# A helical minibinder for the Obg domain of *Cellvibrio japonicus* GTPase Obg

This site on the Obg domain of the *Cellvibrio japonicus* GTPase Obg poses a mixed chemical problem. Tyrosine, leucine and proline side chains lie beside exposed strand backbone and acidic loops, so a binder must meet nonpolar, polar and charged groups on one surface.

Target sequence: MKFVDEAPISVEAGKGGNGALSFRKEKFVAKGGPDGGDGGDGGSVFLVADENLNTLIDYRFQPKYRAEDGEKGASKNCTGAKGDDLLLPVPVGTTVIDMDTEEVFGDLTEHGQRLKVAQGGFHGLGNTRFKSSTNRVPRKTTPGTEGEKRNLKLELKVL

Starting minibinder, 64 residues: QNNYPKLSKEEKQIAYRIIFILIYILQILWKLAKENGYSDPDIRAKIKITKARIRYLQKVLESQ

Computed backbone of the complex, before any changes:
């Protein structure tokens, strides 16, 4: 006889950090050249198969997860820190189903196997990236992009 | 070099429950940090400690 243990979860990867709008402070110059750095990428969400785990019960108590956002870029061409990935343990033998498409997203069959379930957002560009011969003090930046969000069903066959 | 403790079957299950509690706490801390524009050093320190505790427990479980 087979028993299926199930847990619906919501996962969201972190947003990319925005690029910075910044200018060097120089004596006798109203605005120096650009020095805004890029943002950091958002963290991704992974499921990681673990042979020592045999239940999905924790996911029933806590069904929502978000990885860390990337940090905004800073002055002096400083890149924002990347957001940390979130690693979620699941039992070996867990099947992952996308609840919105009803398709199997993946299977976790071996200890240590990783499945990326939400991709972190990409960093934005600081104004330094937009300097040119015709725009020596650019004001353009780009925002970070949103991370992926997925509604998943975790299924574990219990013998 | 680093010797991790051997855990009983029951102690392993407790370790997983603690990991999930720490993940929950981390979610709260990240929300609080975001509301402050990541400027509160006390919240940032708590995030670092919480991450370190999760990583330690993960390494203990990997060593079994």

All structures and effects on binding are computed, and none has been tested experimentally. Each design modifies the running best, which is initially the starting minibinder.

## Contacts from the two binder helices

Design 1 changes F to M at position 20, where the ring rests against target D58, Y59 and P89. Relative to the running best, predicted binding is about equivalent, and F20 stays. Methionine keeps these neighbours and reaches target Y65, suggesting that a flexible nonpolar chain can stand in for the ring.

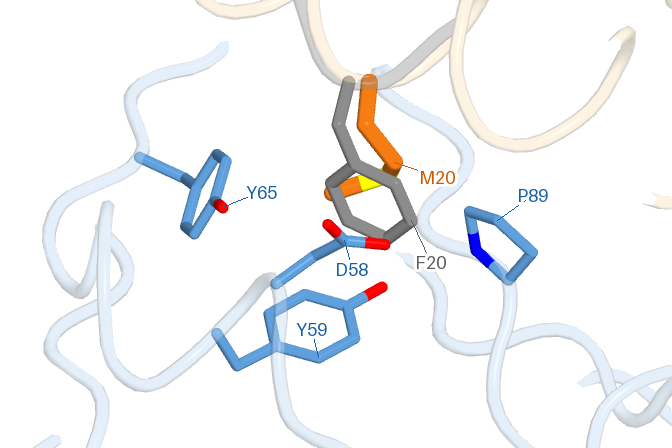
F to M at position 20, with the old side chain gray, the new one orange and target D58, Y59, Y65 and P89 blue. Throughout, dashed lines are the polar contacts of just the one model drawn; the description keeps to bonds found in a majority of the models.

Design 2 changes W to K at position 30, where tryptophan lies against target A67 and E68 and hydrogen-bonds to the latter. For this replacement, modelled binding gets worse. Lysine forms a salt bridge with E68, but that charge pair probably offers less here than a broad aromatic face.

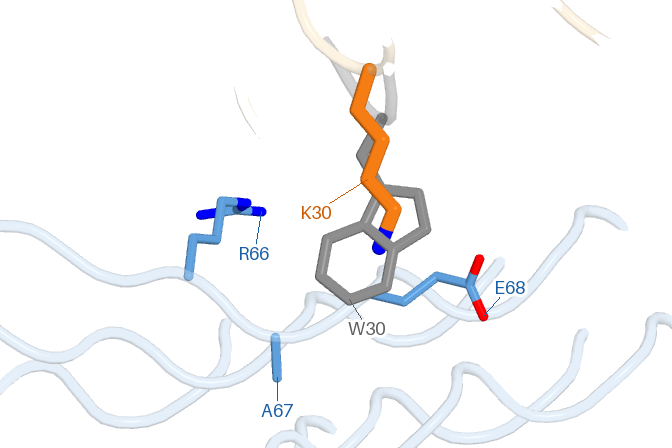
W to K at position 30, with target R66, A67 and E68.

Design 3 changes K to N at position 51, whose lysine forms a salt bridge with target D84. The replacement is predicted to make the binder bind worse. The binder adopts another pose, with asparagine grazing target F122 and T145, so the charge pair may help position helix 2.

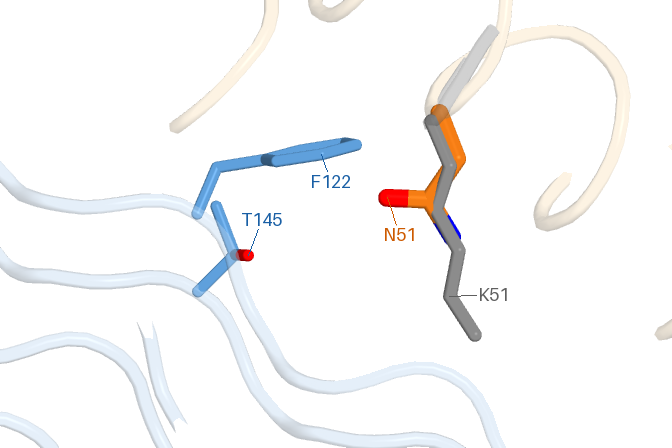
K to N at position 51 near target F122 and T145, with the old binder overlaid on the new pose.

Design 4 changes Q to H at position 27, where glutamine touches target Y65 and hydrogen-bonds to the backbone of target R66. With histidine in place, predicted binding is stronger, and this becomes the running best. Histidine keeps the backbone bond and leans on R66 instead of Y65, while binder Y16 and F20 gain contact with target P89 and Y65, respectively. Helix 1 may sit more snugly, although binder K34 loses its salt bridge to target D69.

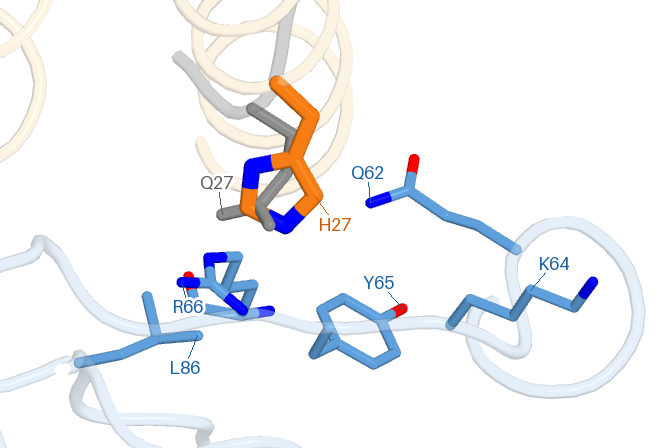
Q to H at position 27, with target K64, Y65 and R66.

## The tyrosine and leucine patch and its borders

Design 5 changes F to D at position 20, whose ring now contacts target D58, Y59, Y65 and P89. Against the running best, computed binding is far worse. No reliable pose emerges. Unlike methionine, aspartate would bring a negative charge into a largely nonpolar patch beside an acidic residue, a likely cause.

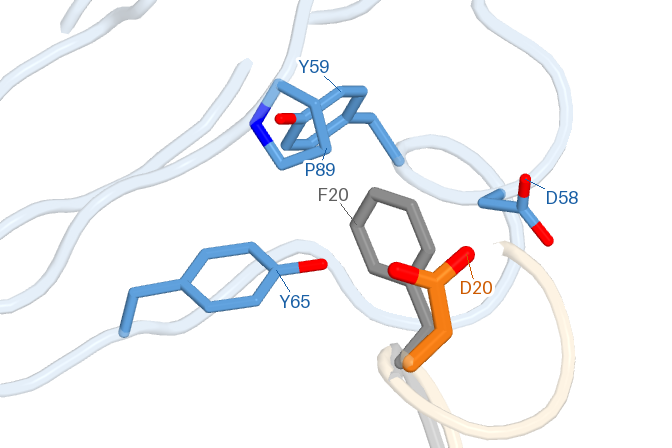
F to D at position 20, overlaid on the earlier pose with target D58, Y59, Y65 and P89.

Design 6 changes Y to D at position 16, where tyrosine hydrogen-bonds to target D50 and also covers target N52, L53 and P89. Here, predicted binding gets much worse. The binder cannot be placed with confidence, plausibly because aspartate lacks the ring's reach and would repel D50.

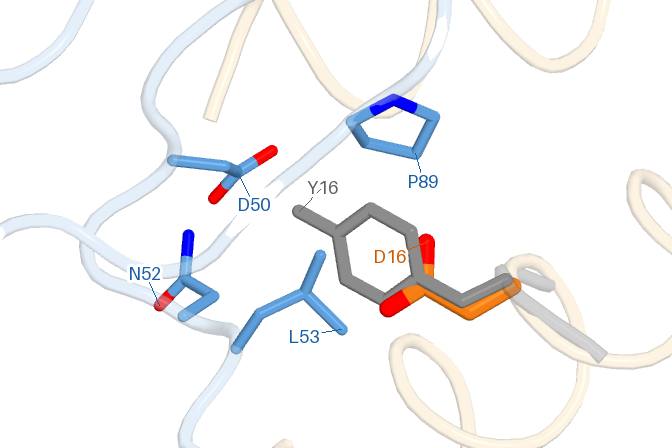
Y to D at position 16, overlaid on the earlier pose with target D50, N52, L53 and P89.

Design 7 changes Q to E at position 58, which only brushes target L87. The replacement is expected to make the binder bind far worse. The pose becomes uncertain, and so light an original contact does not explain a loss this large.

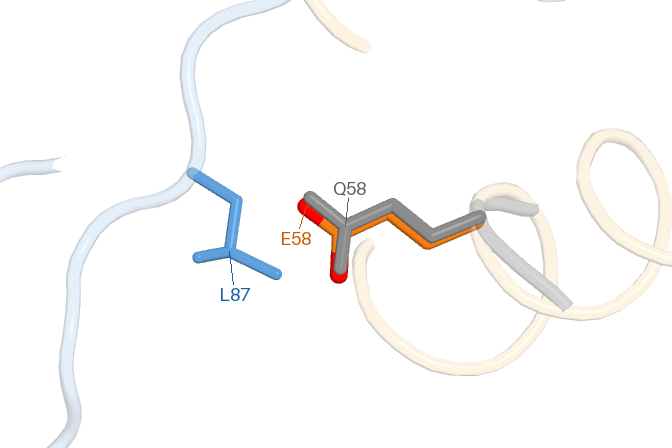
Q to E at position 58, overlaid on the earlier pose with target L87.

Design 8 combines K to H at position 12 with I to N at position 23. The lysine touches target N52, and the isoleucine sits against target Y65 and L86. With both in place, predicted binding is far weaker than for the running best. No dependable complex is obtained. A polar amide on nonpolar surface is a plausible cause, but the replacements are not separated.

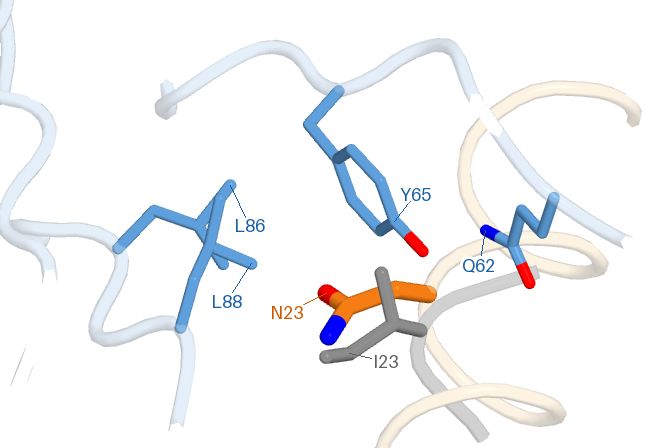
I to N at position 23, with target Y65, L86 and L88.

Design 9 repeats K to N at position 51, where lysine now pairs with both target E68 and D84. Compared with the running best, modelled binding is far worse. The binder again shifts, leaving asparagine against target F122, which supports an anchoring role for the positive charge.

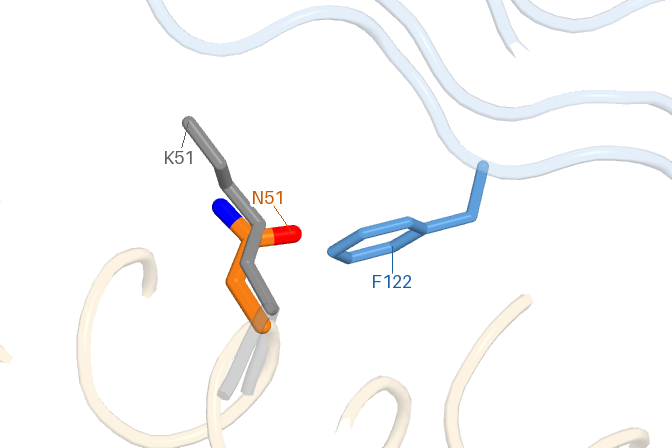
K to N at position 51 near target F122, with the old binder overlaid on the new pose.

Design 10 changes I to L at position 23, which contacts target Y65 and L86. For this exchange of isomers, predicted binding gets much worse. Leucine keeps only Y65, while binder F20 loses target Y65 and binder H27 loses its contacts with target R66. Side-chain shape, beyond hydrophobicity, appears to govern how the helix sits.

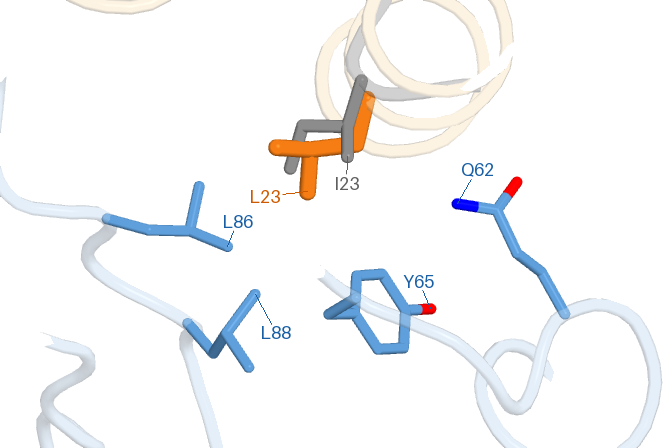
I to L at position 23, with target Y65, L86 and L88.

Design 11 combines Y to T at position 24 with R to A at position 55. The tyrosine lies against target Q62, and the arginine pairs with target D84. Together they are predicted to make the binder bind worse. Threonine scarcely reaches Q62 and alanine has no lasting contact, so either shortening, or both, could be responsible.

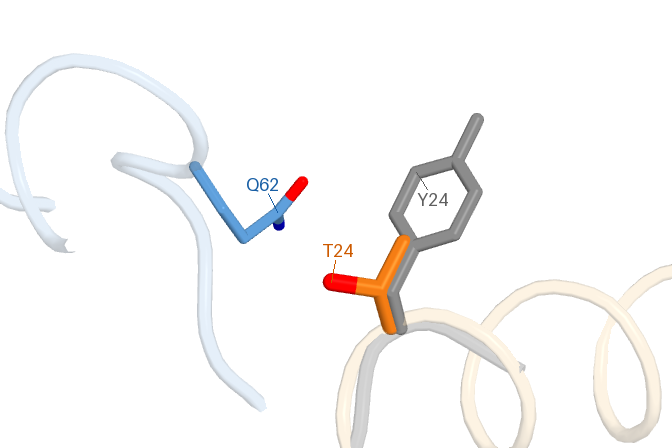
Y to T at position 24, with target Q62.

## The charged rim

Design 12 changes K to E at position 48, which has no consistent contact with the target. With glutamate in place, predicted binding is stronger, and the replacement joins H27 in the running best. Glutamate also lacks a steady partner, although binder K12 gains a hydrogen bond to target N52 and binder K51 settles against target D84. Any effect seems indirect, and the contacts do not establish its cause.

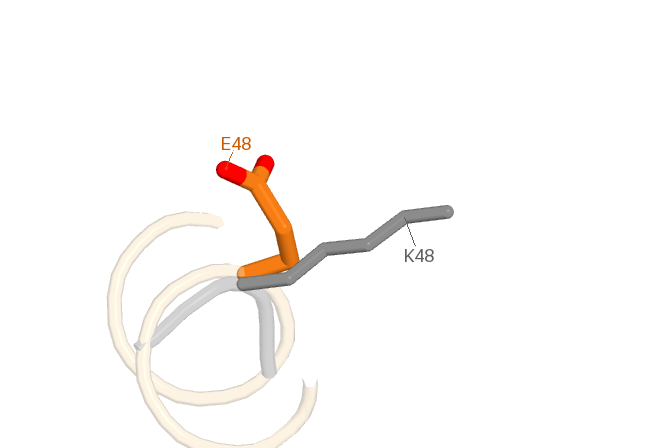
K to E at position 48, with no target residue near enough to draw.

Design 13 combines W to F at position 30 with K to D at position 31. The tryptophan covers target A67 and E68, while the lysine has no regular partner. For this pair, modelled binding gets better, and both are carried forward. Phenylalanine retains E68, aspartate forms a salt bridge with target R66, and binder F20 and H27 gain backbone hydrogen bonds to target Q62 and R66, respectively. Keeping a ring while complementing the arginine may explain the gain, but neither replacement can be credited alone.

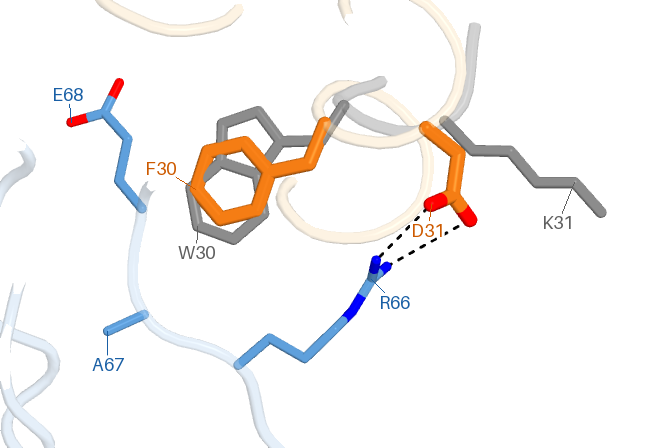
W to F at position 30 and K to D at position 31, with target R66, A67 and E68.

Design 14 combines H to Q at position 27 with K to D at position 34. The histidine touches target Y65 and hydrogen-bonds with target R66, while the lysine, again paired with target D69, lies near the like charge of R66. Together they make no clear difference to predicted binding, and neither is kept. Glutamine retains a bond to the R66 backbone. Aspartate pairs with R66 but approaches D69, apparently an even trade.

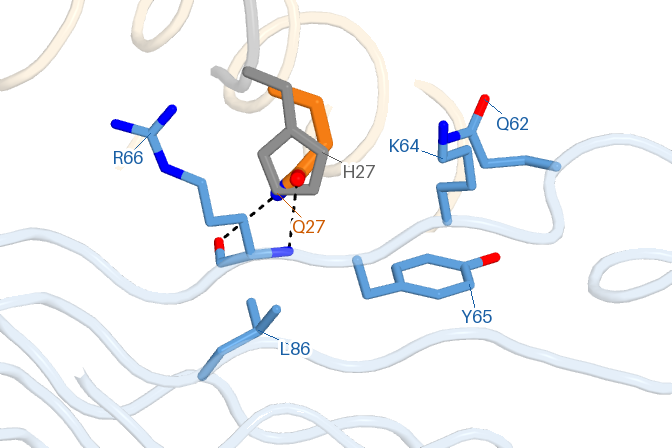
H to Q at position 27, with target K64, Y65 and R66.

Design 15 changes R to K at position 55, a salt-bridge partner of target D84. With lysine in place, predicted binding is about the same as for the running best, which keeps arginine. The bridge persists, suggesting that either positive group serves.

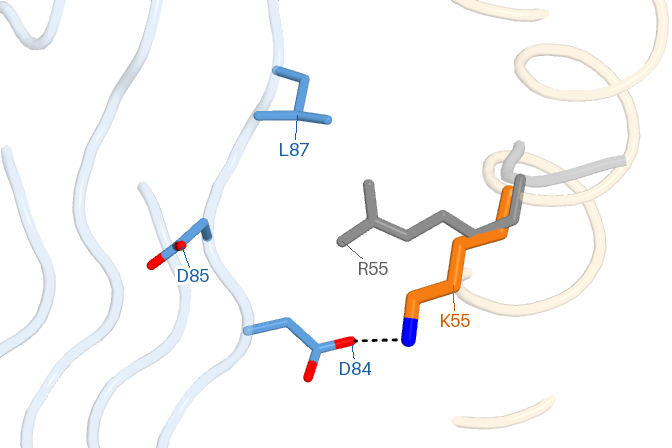
R to K at position 55, with target D84, D85 and L87.

Design 16 changes only K to D at position 34, where lysine pairs with target D69 close to target R66. Relative to the running best, computed binding is about equivalent, and K34 stays. Attraction and repulsion again swap partners and probably cancel. This also suggests that glutamine and histidine differ little at position 27 in this background, despite the earlier gain.

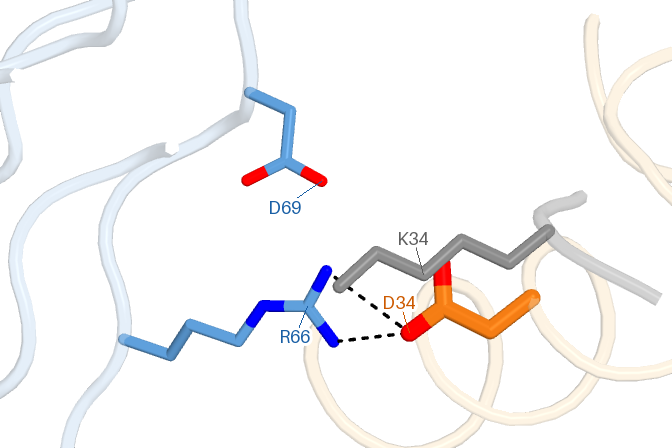
K to D at position 34, with target R66 and D69.

Design 17 combines D to W at position 31 with R to M at position 55, whose residues pair with target R66 and D84, respectively. For these replacements, predicted binding gets much worse. No trustworthy pose results. Neither new side chain can form a salt bridge, a likely cause, though their separate shares are unknown.

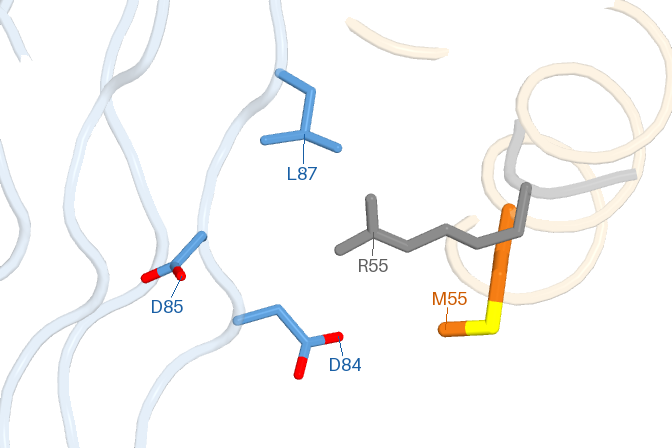
R to M at position 55, with target D84, D85 and L87.

## The whole interface

Design 13 is the overall best, with a confidently modelled interface and far better predicted binding than the start. It carries Q to H at position 27, W to F at position 30, K to D at position 31 and K to E at position 48.

Final sequence: QNNYPKLSKEEKQIAYRIIFILIYILHILFDLAKENGYSDPDIRAKIEITKARIRYLQKVLESQ

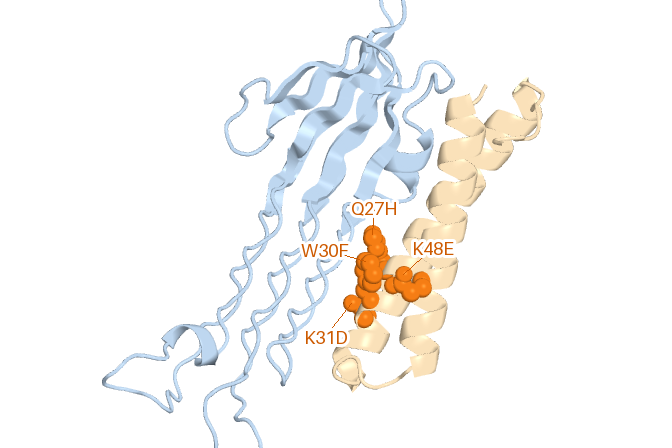
The final complex, with the target pale blue, the binder pale orange and side chains that differ from the start as orange spheres.

On binder helix 1, the predictions favor tyrosine at position 16, a large nonpolar residue such as phenylalanine or methionine at 20, and isoleucine at 23. Position 27 suits histidine, or in the later background glutamine, bonded to the backbone of target R66. An aromatic ring at 30 and aspartate at 31 are favored together, while 34 accepts either charge. On helix 2, the predictions favor lysine at 51 and arginine or lysine at 55, both facing target D84. They also favor glutamate at 48 and glutamine at 58, for less clear reasons.

The models argue against aspartate at 16 or 20, leucine at 23, lysine at 30, asparagine at 51 and glutamate at 58. On the evidence of paired replacements only, they also discourage a polar residue at 23, a shorter one at 24, and uncharged residues in place of the salt-bridging side chains at 31 and 55.